Side-chain replacements in a minibinder against a DUF3168 domain-containing protein

The target is a DUF3168 domain-containing protein from Bacteroidales.

Target sequence: MSILTGKFLVEKLQESSEISNSIGDRIYPIVIPNGSVYPFIVYDDSGQGGDETKDGPASDNVLCTVTVVAKTYNEAVTLGQAARKAVEGKTACYEDFDVNECVITTWVKGYDDQLPAFTISLNFEIKTTNF

Starting binder sequence: ESLREFLRRLLRAAALFPPGESQAISMRLEGARFSPEELEAALRGAPNVTVRVEDGGTTYQFEFDADNPNFEPPQDVVRRALDDQ

Computed backbone of the complex, before any changes:
């Protein structure tokens, strides 16, 4: 379930020319490579809503986080707005997997003093169907 | 690291944000000379700060919620805690 949700997130972010022009392919699952170039996006698609049924097509709610990381506040906000626009409300149809709904539930502006960097974390609930 | 030194670092981080916004600040603790209870007590006068400790006591998460009707700018909250030390 969640493995294919990551494909959806990366695909929608990469389809945004604003994001591609800003960060290219610097979109990473969970963990960033050492020496990463700022800004970048990290995603975590491992959250589960757990709403499965035994009858009919399997439906899942997946809890995902897309985090923008940038050295300045304004870069983080700009990239965060672009990331929200790229993902929120999108759907997709794949061979064995559909994304039926993608809703932003909350977002948080942050700062991490170890990087150091500003972050914008976007939290999505994504409804999927597996065939 | 003393409570006063830690609060100074938190103040610098809070100062990086516009003062009227919700903020989440993550800080690594470098050998505490204070307890989590002392830190929470220092910030207790702030109606809308939440403190969480992660990674076995080495990472502190601070959340300041601008939607609280009693919201105070994070800079002012931390500066007051410093002045009380």
């Amino acid at each position: 379930m969640s493995i294919l949700t990551g494909k959806f997130l990366v695909e929608k972010l990469q389809e945004s020319s604003e994001i591609s022009n800003s960060i290219g392919d610097r979109i990473y699952p969970i963990v960033i490579p050492n020496g990463s170039v700022y800004p970048f996006i990290v995603y975590d698609d491992s959250g589960q809503g757990g709403d499965e049924t035994k009858d009919g097509p399997a439906s899942d709610n997946v809890l995902c986080t897309v985090t923008v990381v940038a050295k300045t506040y304004n870069e983080a906000v700009t990239l965060g707005q672009a990331a929200r626009k790229a993902v929120e409300g999108k759907t997709a149809c794949y061979e064995d997997f559909d994304v039926n709904e993608c809703v932003i539930t909350t977002w948080v502006k942050g700062y991490d003093d170890q990087l150091p960097a500003f972050t914008i974390s976007l939290n999505f609930e994504i409804k999927t169907t597996n065939f | 690291e003393s409570l006063r030194e830690f609060l100074r670092r938190l103040l610098r981080a809070a100062a990086l944000f516009p003062p009227g916004e919700s903020q989440a600040i993550s800080m690594r603790l470098e050998g505490a000379r204070f307890s989590p209870e002392e830190l929470e007590a220092a910030l207790r006068g702030a109606p809308n700060v939440t403190v969480r400790v992660e990674d076995g006591g080495t990472t502190y998460q601070f959340e300041f919620d601008a939607d609280n009707p009693n919201f105070e700018p994070p800079q002012d909250v931390v500066r007051r805690a410093l002045d009380d030390q």

All structures and effects described here are computational predictions, and none has been confirmed by experiment.

With the starting binder as the reference, the first variant combines L16→A in helix 1 with I25→L in strand 1 and ranks worse. In the reference, L16 rests against target Y111 and F118, while I25 only grazes Y111. The variant cannot be placed reliably on the target. Alanine probably leaves the aromatic rings less well covered, but the two replacements are not separated here.

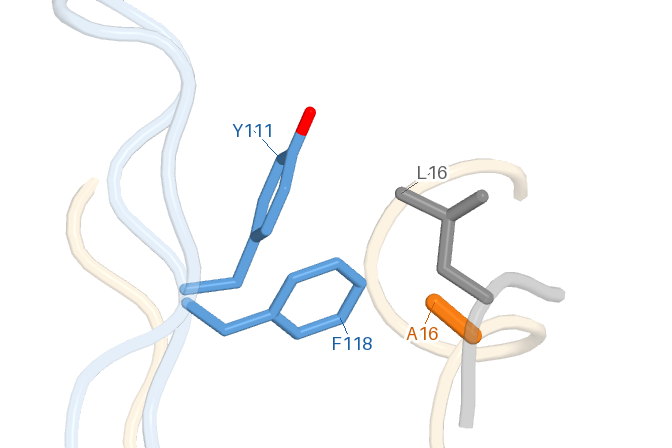
L16→A beside target Y111 and F118, with the old side chain in gray, the new one in orange and target residues in blue. These views use one predicted model apiece and draw its polar contacts as dashes; some don't hold up in repeat predictions, and the text doesn't count them.

A variant with L16→F, the loop replacements F17→Q and Q23→K, and R28→K in strand 1 is predicted to bind worse. F17 normally lies against target Y73, K109, G110, Y111 and F118, and binder R28 touches target Q114 and makes a backbone hydrogen bond to D113. No dependable complex emerges. Putting polar glutamine into a largely aromatic patch is one plausible cause among several.

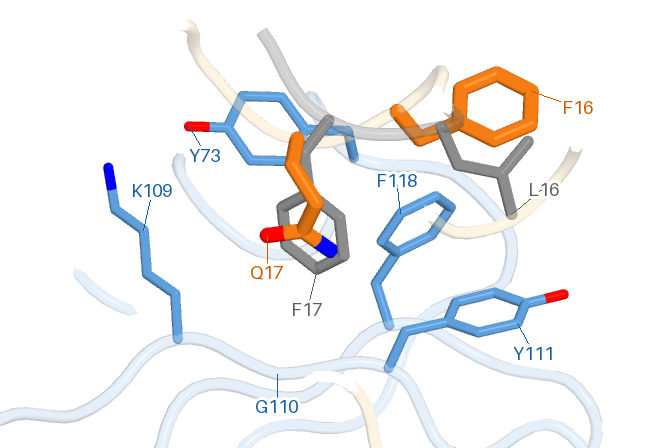
F17→Q and L16→F with target Y73, K109, G110, Y111 and F118.

With Q23→A in the loop and M27→I in strand 1, the modelled interface improves. Position 23 still only brushes target K109, position 27 still lies against target D113, and binder R28 loses its backbone hydrogen bond to D113. These contacts do not explain the gain, although β-branched isoleucine generally suits a strand. This variant becomes the reference.

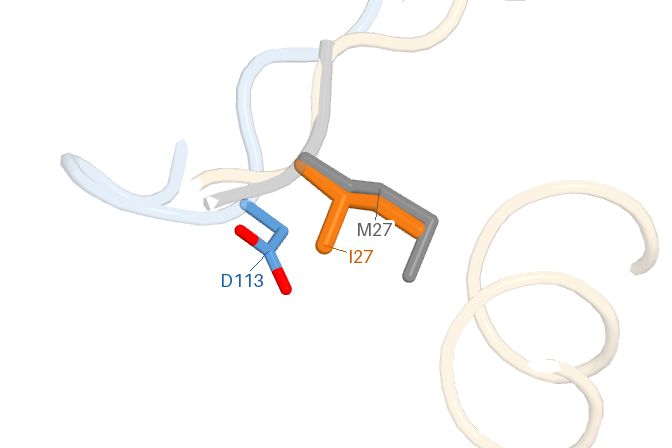
M27→I next to target D113.

Pairing A24→G in the loop with I25→T is predicted to diminish binding sharply. The A24 backbone hydrogen-bonds to the backbone of target K109 and Y111, whereas the variant has no well-defined placement. Glycine could form the same bonds, so added flexibility, or the loss of hydrophobic bulk at position 25, may be responsible.

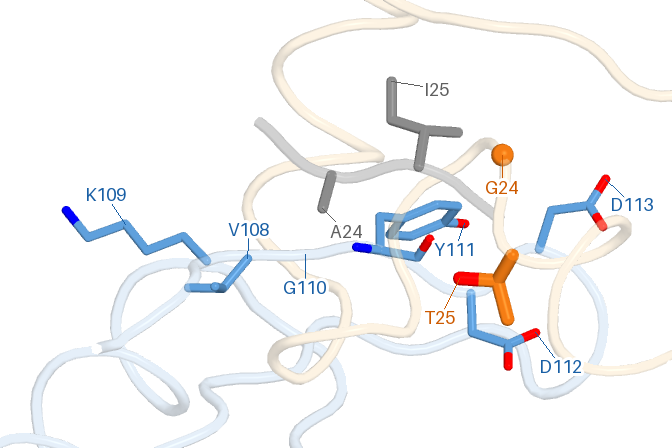
A24→G and I25→T laid onto the reference pose, along target V108 to D113.

The single replacement R9→W in helix 1 comes out far behind in the prediction. R9 forms a salt bridge with target D113, which uncharged tryptophan cannot reproduce, and the binder's position becomes uncertain. Either the missing charge or the bulky ring could account for this.

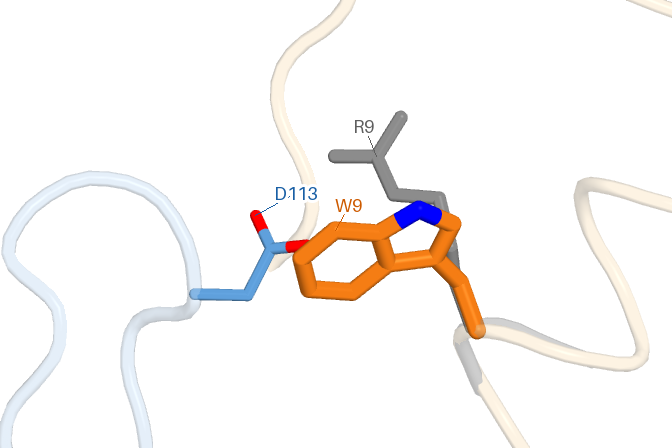
R9→W laid onto the reference pose near target D113.

On its own, L16→A ranks worse. Leucine reaches both Y111 and F118 of the target, whereas alanine retains only F118. Binder R28 regains its backbone hydrogen bond to target D113, but this does not compensate, which suggests that hydrophobic coverage of Y111 matters more.

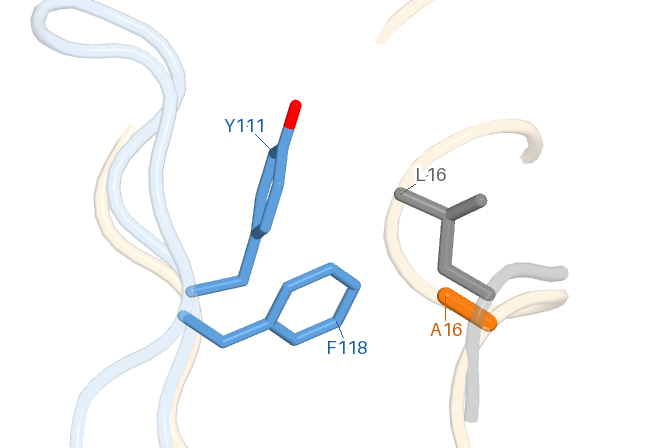
L16→A beside target Y111 and F118.

With R9→G, the modelled interface deteriorates greatly. The side chain that pairs with target D113 is gone, and no reliable complex is obtained. Glycine may also weaken the helix, but similar results for the largest and smallest residues point to the lost salt bridge as the shared cause.

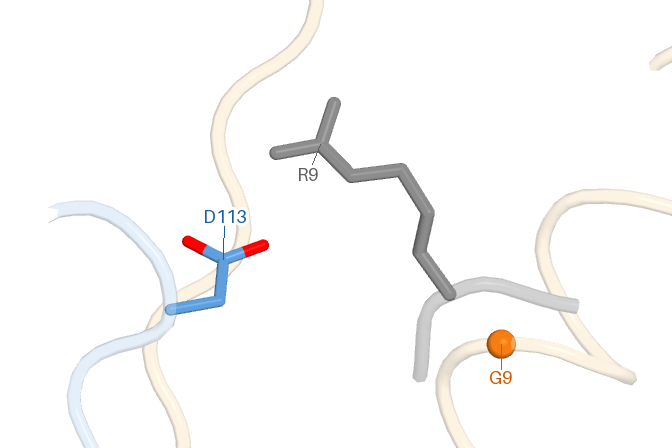
R9→G near target D113.

A variant carrying L16→I, P18→V, A24→Q and R28→L is predicted to bind far worse. In the reference, L16 covers target Y111 and F118, loop residue P18 meets target Y73, A24 pairs with the target strand, and R28 touches target Q114. With so many contact points altered and no trustworthy placement, the loss cannot be assigned to one replacement.

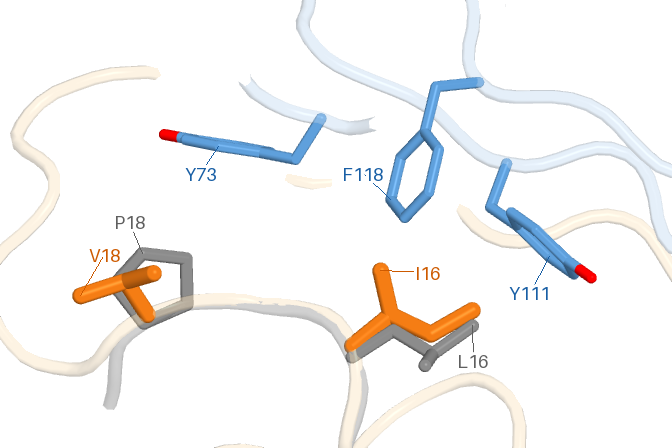
L16→I and P18→V laid onto the reference pose, with target Y73, Y111 and F118.

Together, L16→I, F17→I and I27→T rank far worse. L16 and F17 share target Y111 and F118, with F17 also lying across K109 and G110, while binder I27 contacts target D113. The variant finds no convincing position. Since positions 16 and 17 remain hydrophobic, side-chain shape may matter there, although I27→T could contribute as well.

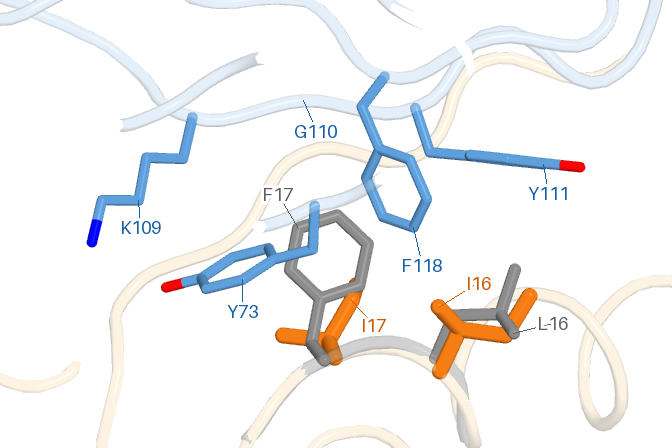
F17→I and L16→I laid onto the reference pose, with target Y73, K109, G110, Y111 and F118.

The combination of F17→K, I27→E and R28→I falls far behind in the prediction. Its placement is unresolved, but in the reference geometry lysine would replace a ring lying against target K109, and glutamate would sit beside target D113. Both bring like charges together, a possible penalty on top of the lost aromatic packing.

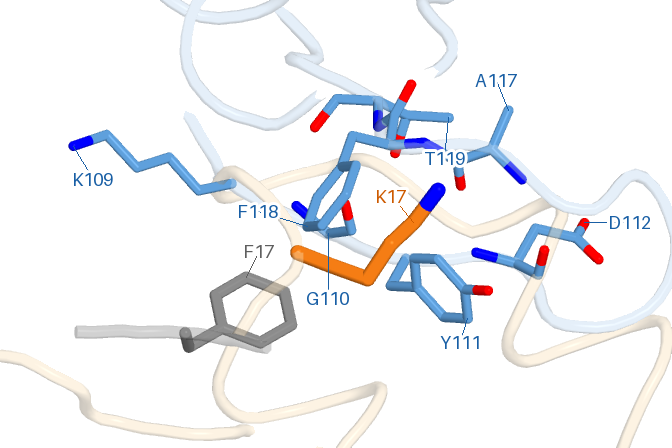
F17→K laid onto the reference pose, with target K109 to D112 and A117 to T119.

The loop replacement A24→P is predicted to boost binding greatly. Alanine makes backbone hydrogen bonds with target K109 and Y111. Proline, which has no amide hydrogen, bonds only with K109 and rests against target V108. Binder S26 gains a backbone bond with target K109 while giving up its bond with D113 and its contact with D112, and binder I27 also leaves D113. Binder F17 and A23 gain packing against target Y73 and K109, respectively.

This pattern suggests that the binder strand slides into a new register along the target strand, perhaps because proline stiffens the loop and disfavors the earlier pairing. The variant becomes the reference.

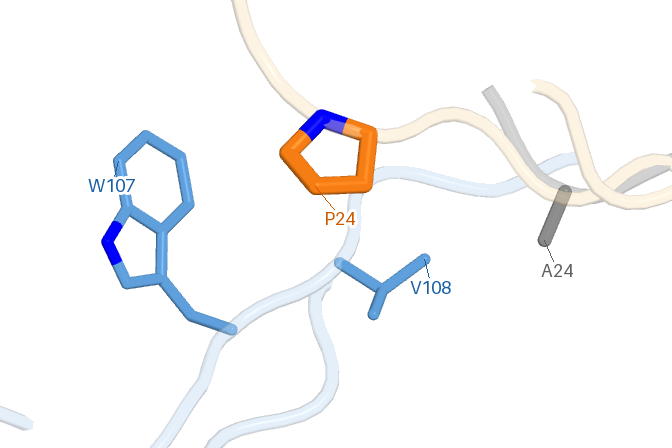
A24→P with target W107 and V108, the earlier binder laid onto the new pose.

Introducing S26→E and E30→H in strand 1, T58→S in strand 3 and D84→A in helix 3 improves the modelled interface. E26 keeps the backbone bonds with target K109 and Y111. H30 preserves the backbone bond to target D113 and the contact with Q114, and it adds packing against D112 and hydrogen bonds to D112 and Q114. Binder positions 58 and 84 make no lasting contact. Removing a negative charge beside two target aspartates is an attractive explanation, though it is not tested alone. All four replacements are carried forward.

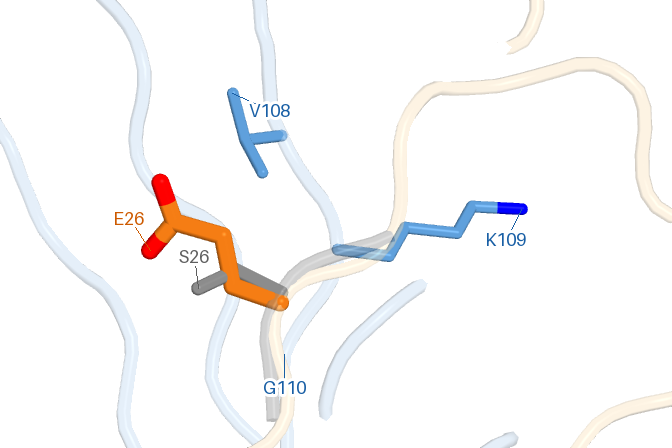
S26→E alongside target V108, K109 and G110.

The variant with P18→A and P24→M ranks far worse. P18 sits against target Y73, and P24 contacts target V108 and bonds with the K109 backbone. Without them, the binder has no reliable placement. Both prolines restrict the same loop, so lost rigidity is a reasonable inference, but their separate shares are unknown.

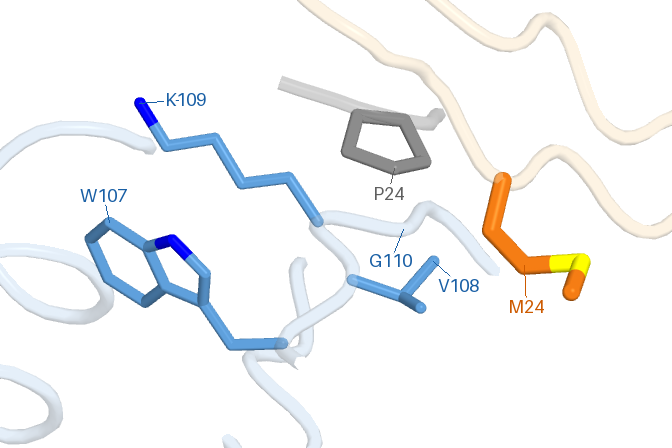
P24→M laid onto the reference pose, with target W107, V108, K109 and G110.

In helix 3, D83→E leaves the prediction essentially unchanged. Neither residue makes a persistent contact with the target, and the charge is conserved. The reference keeps D83.

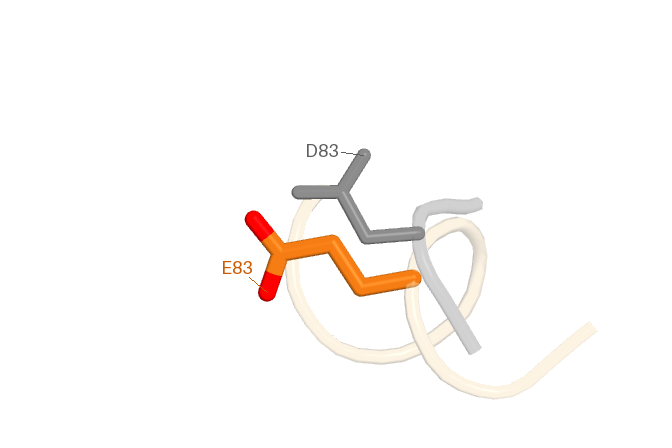
D83→E, with no target residue close enough to be drawn.

A variant with S22→R in the loop, L29→I in strand 1 and Q61→L in strand 3 comes out ahead in the prediction. I29 contacts target D113 as leucine does, and positions 22 and 61 have no stable target contact before or after. Binder P24 gains packing against target W107, while binder A23 loses its packing against target K109. The benefit may come indirectly from an adjustment of the loop and strand, and no single replacement can be credited. All three enter the reference.

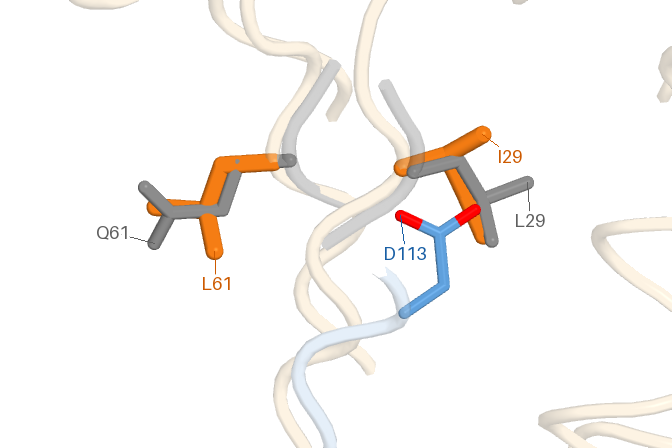
L29→I and Q61→L, with target D113.

By itself, I25→T is predicted to bind worse. Both side chains only skim target V108 and K109, and binder A23 regains its packing against K109, so the contacts offer little explanation. Isoleucine may support the binder's own fold better than the smaller, polar threonine, and it is retained.

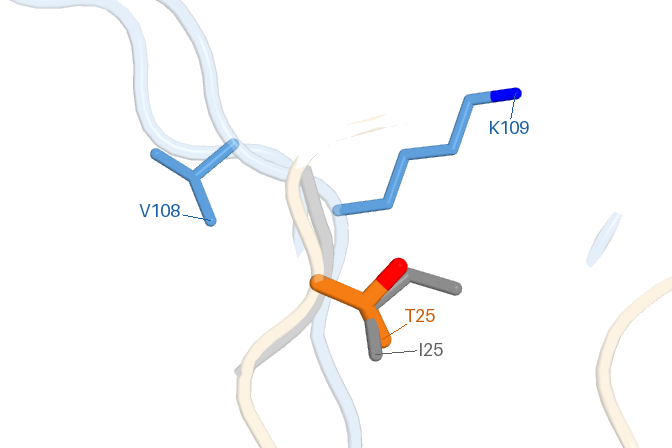
I25→T near target V108 and K109.

The best design overall carries S22→R, Q23→A, A24→P, S26→E, M27→I, L29→I, E30→H, T58→S, Q61→L and D84→A. It ranks far better than the starting binder, and its interface is predicted with confidence.

Final binder sequence: ESLREFLRRLLRAAALFPPGERAPIEIRIHGARFSPEELEAALRGAPNVTVRVEDGGSTYLFEFDADNPNFEPPQDVVRRALDAQ

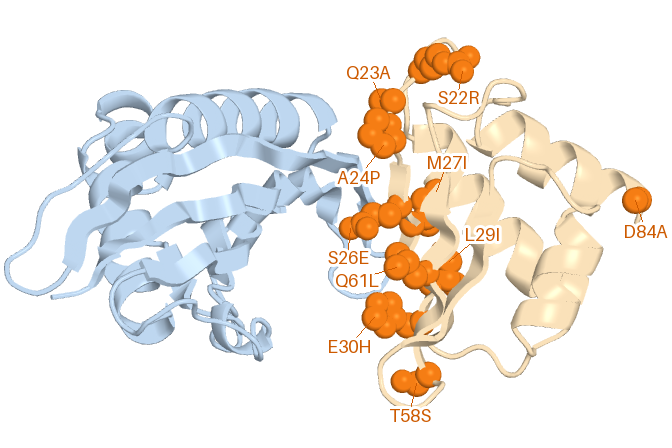
The whole final complex, with the target in pale blue, the binder in pale orange and side chains that differ from the start as orange spheres.

For this target, the predictions favor a binder that pairs with the exposed backbone from K109 to D113 and covers the neighboring aromatic patch of Y73, Y111 and F118. Binder P24, E26 and R28 supply the backbone pairing. Proline at position 24, which also rests against target W107 and V108, is the only replacement with a gain shown in isolation. The aromatic patch is covered by binder A13, L16, F17 and P18, with leucine preferred to alanine at 16 and, on evidence from combined replacements, an aromatic ring favored at 17.

Around this center, the favored design has complementary polar groups: binder R9 forms a salt bridge with target D113, binder E21 pairs with target K109 and hydrogen-bonds to Y73, and binder H30 hydrogen-bonds to target D112 and Q114. The predictions argue against removing the positive charge at binder position 9, trimming L16 to alanine or putting threonine at 25. Less directly, they also disfavor polar or charged residues at 17 and the loss of the loop prolines.